Biochemist: The starting design is a 69-residue minibinder: SIFIHVKINPETGRITVIVYDEDASEPREYDFRSRAELEAFIRRLRDKPDDPEAREMYELLRRFLERLR
Its target is polynucleotide kinase: MTLYLVTGPPAAGKSTWVRQNARHGDITIDYDAIASVLTPAGGDPHDPPQHIRAVTKAARLAAIDTALMLADQCDVYLIHSMPGEGLLARYRAAGAQVITIDPGQGVVMARCKAERPWRMAQAAKHWYAEQSHSKHTDPASKHDGGVMSW

A model of the two together, with the target as the first chain:
């Protein structure tokens, strides 16, 4: 049993990649899918209000904990676009292998434009900016704040 | 010990393997244009049984490769 942490910008194709590579009986835990199920019709599941985000995080945590206890012949794919440093450390301590799905900024931005959600385009720009910033920052002194709350 | 981060471009098939070693000051990057190039690299690691670093990388990358399409 292996835990895969699948990261990448919005619209990168993370869910598609997981569907193509997971075997029958493997478990996928996707924050956005849980948030979507919890968001009523007419709401925006990509920008849920704080109380829906809180329930989504609790459901994801319970799913992760339960999947890890089931230590059988399945793998677990955890989809999380940009986990905060503290949460990433917890996944790595649990033995997660990190996989980043990134078709390139041009492809991502084109997909965001075609779907017409300006918030997704801003999230994609932020994701790429954080990748560049991480190369120049002492990890011990850096804290990103709001986006890391995911 | 070592930790592996794999980056995949699903549009081109390129794969980048980043190896973090607690004892090294900088990570090592290996860039592959395709799955086939990664497979060849893993075979070369297997063929070095007396190199402890190659053995550790082989075990981690072999598990990952078994899941690739």
């Amino acid at each position: 049993m292996t835990l895969y942490l699948v990261t990448g910008p919005p619209a990168a194709g993370k869910s598609t990649w997981v569907r193509q590579n997971a075997r029958h009986g493997d478990i996928t835990i996707d924050y956005d899918a849980i948030a979507s199920v919890l968001t009523p019709a007419g709401g925006d599941p990509h920008d849920p209000p704080q109380h829906i985000r809180a329930v989504t995080k609790a459901a994801r945590l319970a799913a992760i904990d339960t999947a890890l206890m089931l230590a059988d012949q399945c793998d677990v794919y955890l989809i999380h676009s940009m986990p905060g440093e503290g949460l990433l450390a917890r996944y790595r301590a649990a033995g997660a292998q990190v996989i980043t799905i990134d078709p390139g900024q041009g492809v991502v931005m084109a997909r965001c434009k075609a779907e017409r959600p300006w918030r997704m385009a801003q999230a994609a720009k932020h994701w790429y900016a954080e990748q560049s910033h991480s190369k120049h920052t002492d990890p011990a002194s850096k804290h990103d704040g709001g986006v890391m709350s995911w | 010990s070592i930790f592996i981060h794999v980056k995949i471009n699903p549009e081109t098939g390129r794969i980048t393997v980043i190896v973090y070693d607690e004892d090294a000051s900088e990570p090592r990057e290996y860039d592959f244009r395709s799955r086939a190039e990664l497979e060849a690299f893993i075979r070369r690691l297997r063929d070095k049984p007396d190199d402890p670093e190659a053995r550790e990388m082989y075990e981690l990358l072999r598990r990952f490769l078994e899941r690739l399409r």
How does it sit?

Structural biologist: Its first strand pairs with target Val98, Thr100 and Asp102 through backbone hydrogen bonds, while its tail lies near target Trp17 and Arg23. Every structure and binding effect here comes from computation, not experiment.

Biochemist: The first step puts tyrosine in place of Pro10, histidine in place of Leu60, glutamine in place of Arg63 and methionine in place of Arg67. Pro10 touches target Ile101 and Pro103; Arg67 pairs with target Asp26 and Asp75. Is predicted binding less or more avid?

Structural biologist: Far less avid. No reliable pose emerges, so no single replacement can be blamed. The starting design remains the parent.

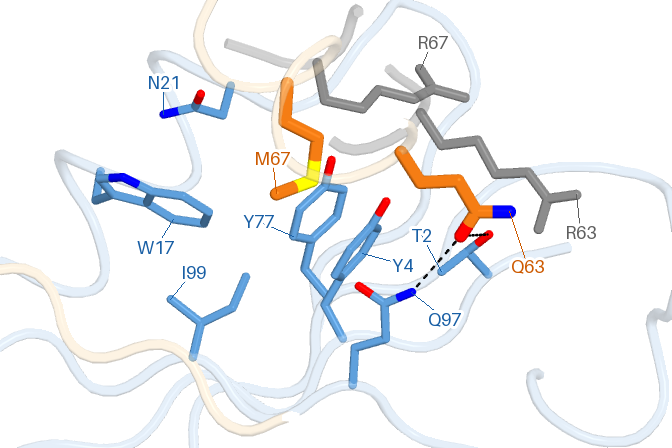
Methionine for Arg67 and glutamine for Arg63 near target Tyr4 and Trp17, with old side chains gray, new ones orange and target residues blue. Here and below, any dashes link polar atoms that lie close in one sampled model; a bond that most other predictions lack is treated as absent in the text.

Biochemist: Take leucine in place of Phe3, which contacts target Arg92 and Val98, and phenylalanine in place of Leu60, which grazes target Gln97. Do they reduce predicted binding?

Structural biologist: No, it holds. Leu3 keeps only target Arg92, while Phe60 rests against target Gln97, perhaps compensating. The parent stays.

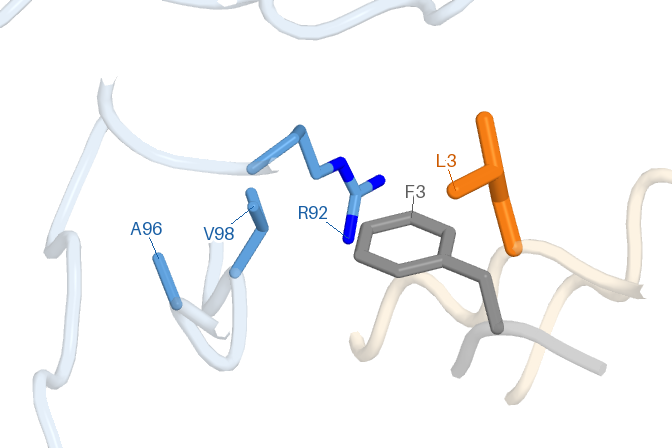
Leucine for Phe3 beside target Arg92 and Val98.

Biochemist: Classify the predicted effect of asparagine in place of Ile8 and aspartate in place of Asn9. Ile8 nestles against target Trp17, Ile99 and Ile101; Asn9 touches target Pro103.

Structural biologist: Strongly detrimental, with no trustworthy pose. A polar amide probably suits that greasy patch poorly, though Asp9 may contribute.

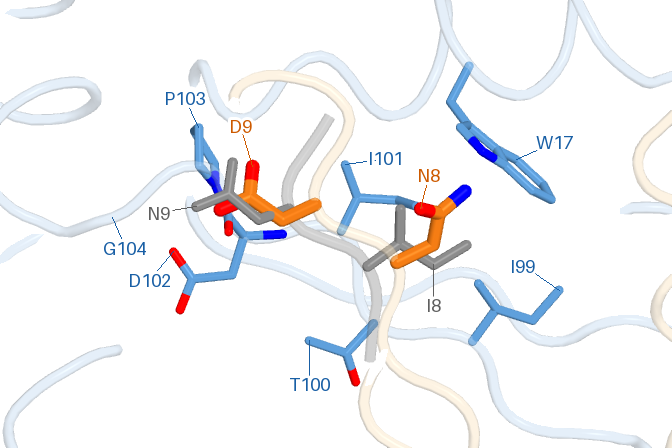
Asparagine for Ile8 and aspartate for Asn9, overlaid on the parent's pose near target Trp17 and Pro103.

Biochemist: Now asparagine in place of Glu56, which has no stable contact, and methionine in place of Arg67, which lies by target Tyr4, Arg23 and Asp75. Is modelled binding less or more avid?

Structural biologist: More avid, and this becomes the parent. Met67 meets target Tyr4, Trp17 and Asn21, and its backbone bonds to target Arg23, which binder Arg69 now touches too. Covering aromatic rings and removing a positive charge plausibly outweigh the lost salt bridges. Asn56 makes no lasting contact, but its share is unknown.

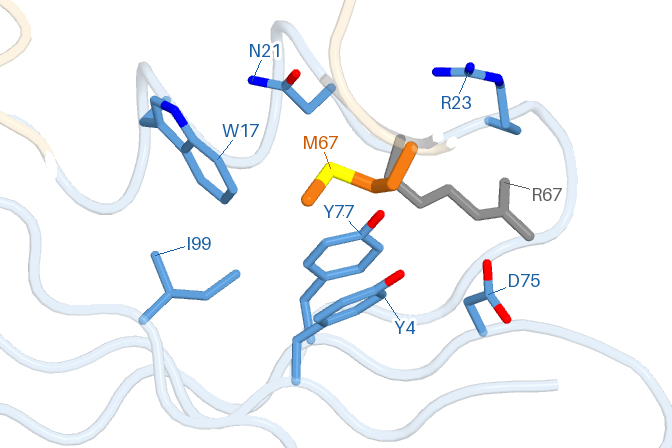
Methionine for Arg67 among target Tyr4, Trp17 and Arg23.

Biochemist: His5 touches target Val98 and hydrogen-bonds to target Thr100; Glu22 lacks steady contacts. Do asparagine in place of His5 and proline in place of Glu22 reduce computed binding?

Structural biologist: No, it is about level, and the parent stands. Asn5 preserves both interactions, suggesting the ring is dispensable.

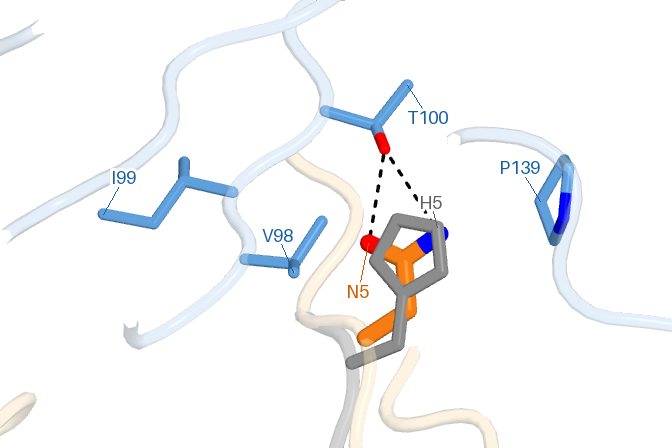
Asparagine for His5 beside target Val98 and Thr100.

Biochemist: Classify isoleucine in place of Val6, serine in place of Glu11, alanine in place of Met67 and phenylalanine in place of Leu68. Val6 pairs with the target strand, Glu11 forms a salt bridge with target Arg111, and Met67 covers target Tyr4 and Trp17.

Structural biologist: Strongly detrimental in the prediction. Strand pairing survives, but Ser11 loses the bridge and Ala67 falls short of the rings. Either loss could matter.

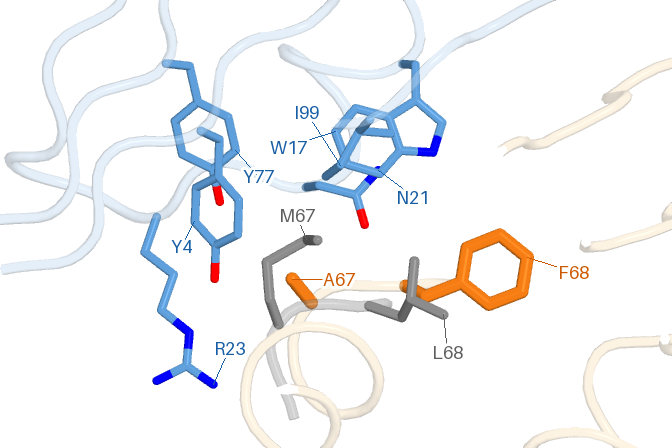
Alanine for Met67 and phenylalanine for Leu68 near target Trp17 and Asn21.

Biochemist: Next come glutamine in place of Phe3, arginine in place of Glu11, glutamine in place of Glu29 and isoleucine in place of Arg69. Phe3 touches target Val98, Glu11 target Arg111, and Arg69 the target's Asn21–Arg23 stretch. Is predicted binding less or more avid?

Structural biologist: Much less, without a dependable pose. Repulsion between binder Arg11 and target Arg111 is one possible cause.

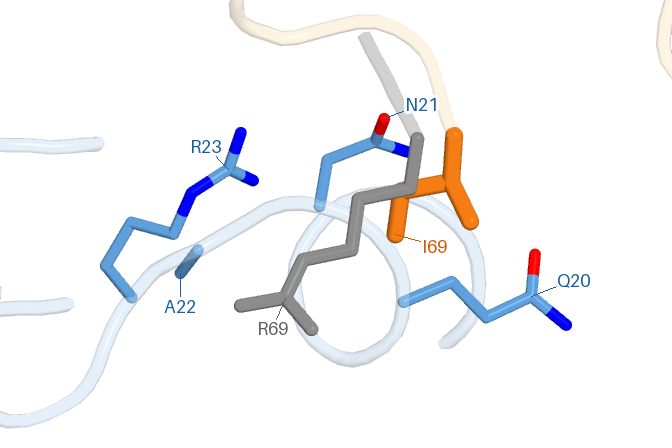
Isoleucine for Arg69, overlaid on the parent's pose near target Asn21 and Arg23.

Biochemist: Do alanine in place of Lys7, which lies against target Thr100, and methionine in place of Ile8, on the hydrophobic patch, reduce predicted binding?

Structural biologist: Yes, they do. Ala7 hardly reaches target Thr100, and Met8 loses target Ile99. Backbone bonds persist, so thinner side-chain packing is the likely cost.

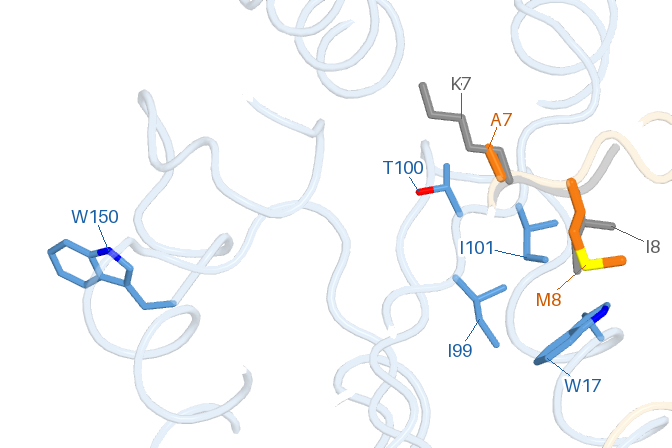
Methionine for Ile8 and alanine for Lys7 near target Ile99 and Thr100.

Biochemist: Classify alanine in place of Val6, methionine in place of Glu29, phenylalanine in place of Leu60 and glycine in place of Phe64. Val6 pairs with the target strand, and Phe64 covers target Ile99.

Structural biologist: Severely detrimental by computation, with no credible pose. Glycine removes a hydrophobic contact and may loosen the binder's helix, but its effect is not isolated.

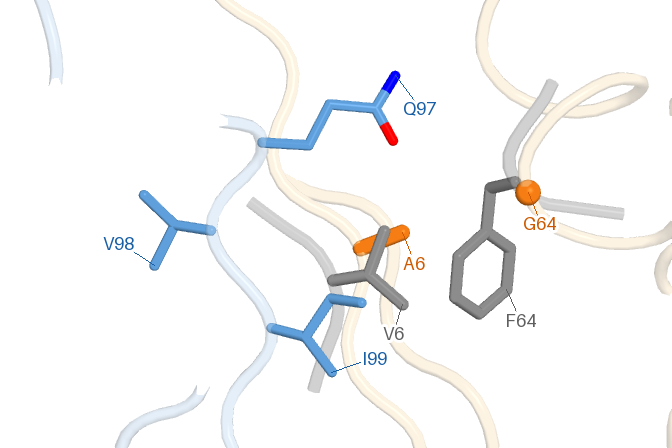
Alanine for Val6 and glycine for Phe64, overlaid on the parent's pose near target Val98 and Ile99.

Biochemist: Consider aspartate in place of Phe3, next to target Val98, and isoleucine in place of Arg69, which hydrogen-bonds to target Asn21 and Ala22. Is modelled binding less or more avid?

Structural biologist: Far less. Asp3 gains a salt bridge with target Arg92, but Ile69 holds nothing steadily, and binder Met67 loses its bond to target Arg23. A loosened tail may be responsible.

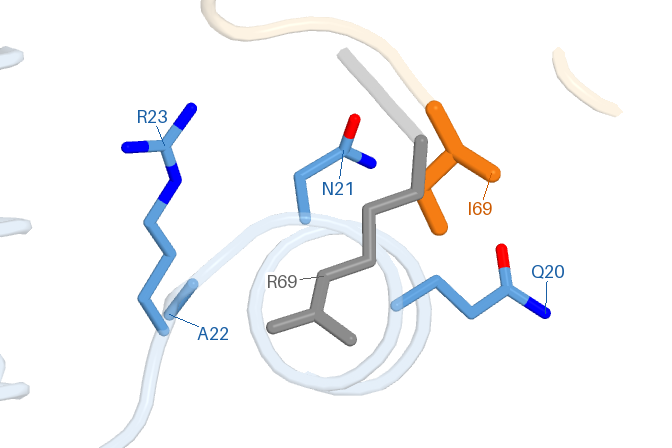
Isoleucine for Arg69 beside target Asn21, Ala22 and Arg23.

Biochemist: Take arginine in place of Phe3, leucine in place of Ile8, glutamine in place of Arg63 and alanine in place of Glu66. Phe3 and Ile8 make hydrophobic contacts, Arg63 skims target Thr2, and Glu66's backbone bonds to target Arg23. Does predicted binding fall?

Structural biologist: No, it holds in a shifted pose, and the parent stays. Leu8 retains isoleucine's contacts. Gln63 hydrogen-bonds to target Thr2 and Gln97, possibly offsetting Arg3's proximity to target Arg92.

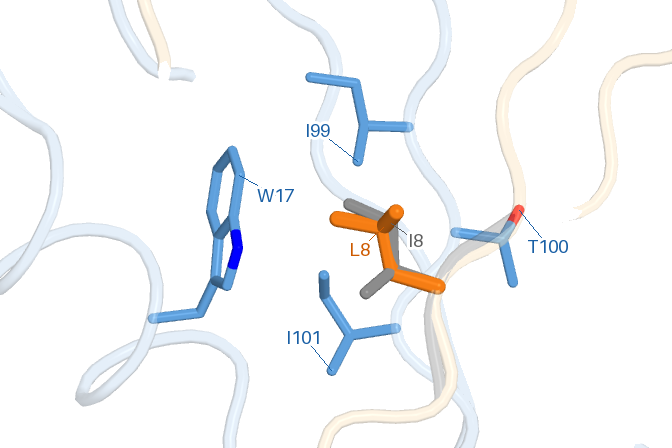
Leucine for Ile8 against target Trp17, Ile99 and Ile101.

Biochemist: Classify tyrosine in place of Phe64, on target Ile99, and glutamate in place of Leu68, which brushes target Asn21 and Arg23.

Structural biologist: Neutral in the model, so neither is kept. Tyr64 makes only light contact, while Glu68 bonds to the backbone of target Asn21 and meets target Arg23. Other tail bonds disappear, so gains and losses may cancel.

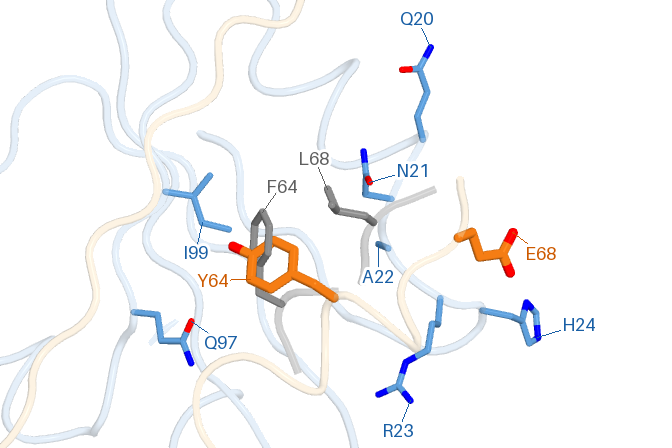
Glutamate for Leu68 and tyrosine for Phe64 near target Arg23 and Ile99, with the parent overlaid on the new pose.

Biochemist: Now leucine in place of Val6, methionine in place of Ile8, isoleucine in place of Leu60 and serine in place of Arg63. The first two sit along the target strand; the others scarcely touch the target. Is predicted binding less or more avid?

Structural biologist: Less avid. Met8 again misses target Ile99, which may explain it, although binder Arg69 also loses contacts.

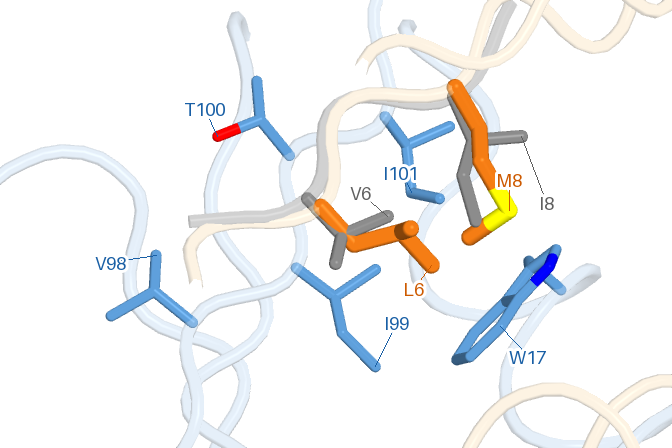
Methionine for Ile8 and leucine for Val6 near target Trp17 and Ile99.

Biochemist: Do glutamine in place of Pro10, lysine in place of Glu11, glutamine in place of Glu29 and methionine in place of Leu68 reduce computed binding? Pro10 and Glu11 both touch target Pro103, and Glu11 pairs with target Arg111.

Structural biologist: Yes, sharply. Gln10 makes only glancing contacts, Lys11 touches target Val107 without a salt bridge, and tail bonds vanish. The loop probably fits less well.

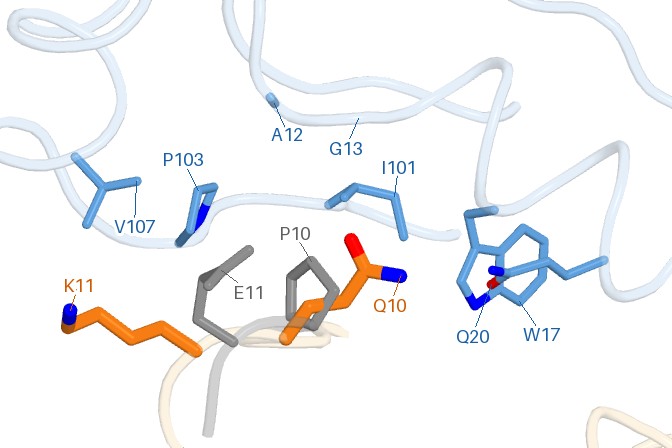
Glutamine for Pro10 and lysine for Glu11 near target Ile101, Pro103 and Val107.

Biochemist: Classify methionine in place of Ile4, glutamine in place of Val6, arginine in place of Glu66 and threonine in place of Met67. The first two adjoin target Val98; the others bond to target Arg23, with Met67 also covering target Trp17.

Structural biologist: Detrimental, as predicted binding drops. Gln6 adds a hydrogen bond to target Gln97, but both bonds to target Arg23 go and Thr67 misses target Trp17, suggesting a weaker grip by the tail.

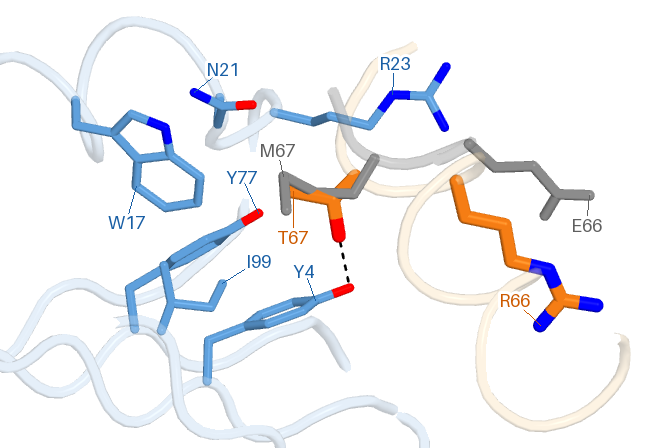
Threonine for Met67 and arginine for Glu66 near target Trp17 and Arg23.

Biochemist: Take asparagine in place of His5, valine in place of Thr16, arginine in place of Glu29 and methionine in place of Glu53. Only His5 has steady contacts, with target Val98 and Thr100. Is modelled binding less or more avid?

Structural biologist: More avid, giving a new parent. Val16 meets target Trp150, and the pose shifts so binder Arg35 bonds to target Asn21 while several tail bonds are lost. The new hydrophobic contact may help, but no replacement earns sole credit.

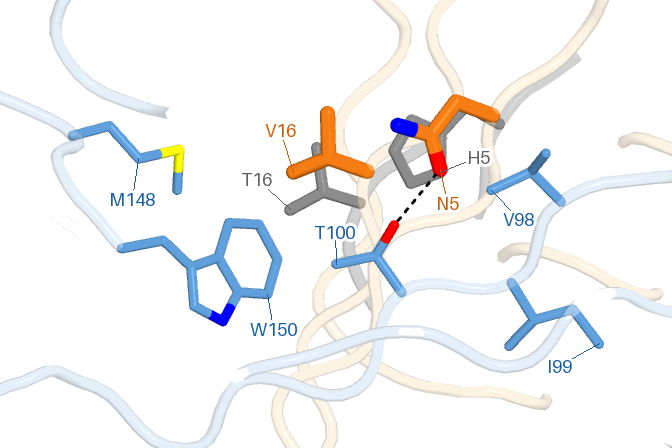
Asparagine for His5 and valine for Thr16 near target Thr100 and Trp150.

Biochemist: Do leucine in place of Ile8, on the hydrophobic patch, and arginine in place of Met67, now against target Tyr4, Trp17 and Tyr77, reduce predicted binding?

Structural biologist: Yes. Leu8 keeps its contacts, so suspicion falls on Arg67. It pairs with target Asp75 but leaves target Trp17 and Tyr77 and approaches positively charged target Arg23.

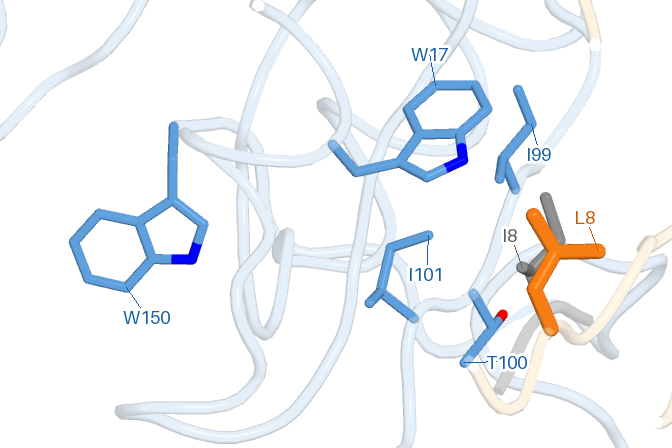
Leucine for Ile8 among target Trp17, Ile99 and Ile101.

Biochemist: Classify threonine in place of Val6, glutamate in place of Lys7, alanine in place of Ile15 and phenylalanine in place of Met67. Val6 pairs with the target strand, Lys7 and Ile15 reach target Trp150, and Met67 lies among the aromatic rings.

Structural biologist: Detrimental in the prediction. The pose moves, Glu7 and Ala15 lose target Trp150, and Phe67 trades target Tyr77 for Asn21. Reduced aromatic contact is a plausible cause.

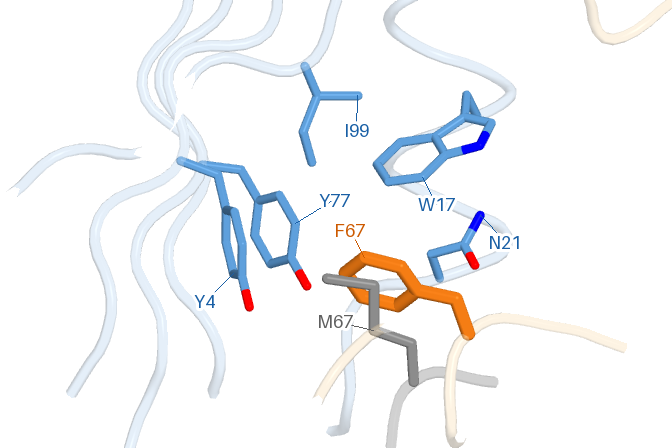
Phenylalanine for Met67 near target Tyr4, Trp17 and Tyr77.

Biochemist: Consider aspartate in place of Asn5, which bonds to target Thr100, and glutamine in place of Arg29, which has no stable partner. Is predicted binding less or more avid?

Structural biologist: About equally avid, so the parent stays. Asp5 exchanges that hydrogen bond for a salt bridge with target Arg92, apparently an even trade.

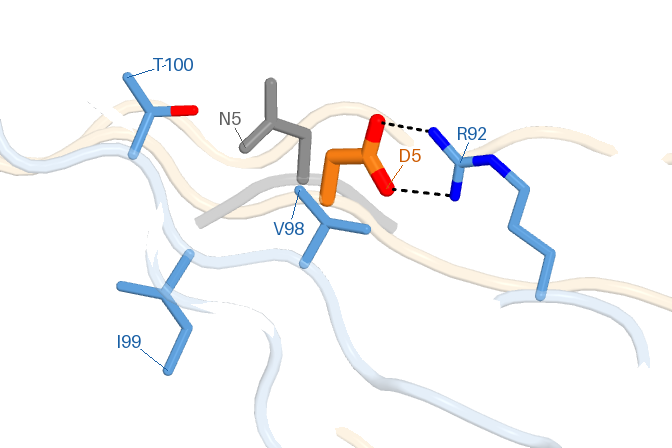
Aspartate for Asn5 near target Arg92 and Thr100.

Biochemist: Which design comes out best, and what does this target want?

Structural biologist: The current parent, predicted to bind far better than the start, carries Asn5, Val16, Arg29, Met53, Asn56 and Met67: SIFINVKINPETGRIVVIVYDEDASEPRRYDFRSRAELEAFIRRLRDKPDDPMARNMYELLRRFLEMLR

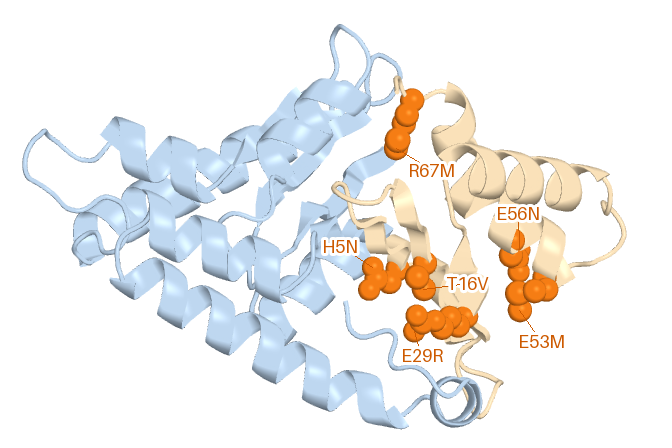
The final complex, with target pale blue, binder pale orange and changed side chains as orange spheres.

The predictions favor a binder strand paired with target Val98, Thr100 and Asp102, with a branched hydrophobic residue at binder position 8 covering target Trp17, Ile99 and Ile101. They favor keeping binder Pro10 against target Pro103, acidic Glu11 opposite target Arg111, and Phe64 over target Ile99. Flexible, nonpolar Met67 suits target Tyr4, Trp17 and Tyr77, while binder Lys7 and Val16 cover target Trp150. Binder position 5 accepts several polar side chains.

They disfavor asparagine or methionine at binder position 8, a positive charge at 11, small or charged residues at 67, and isoleucine at 69. Because replacements always come in groups, each preference remains an inference.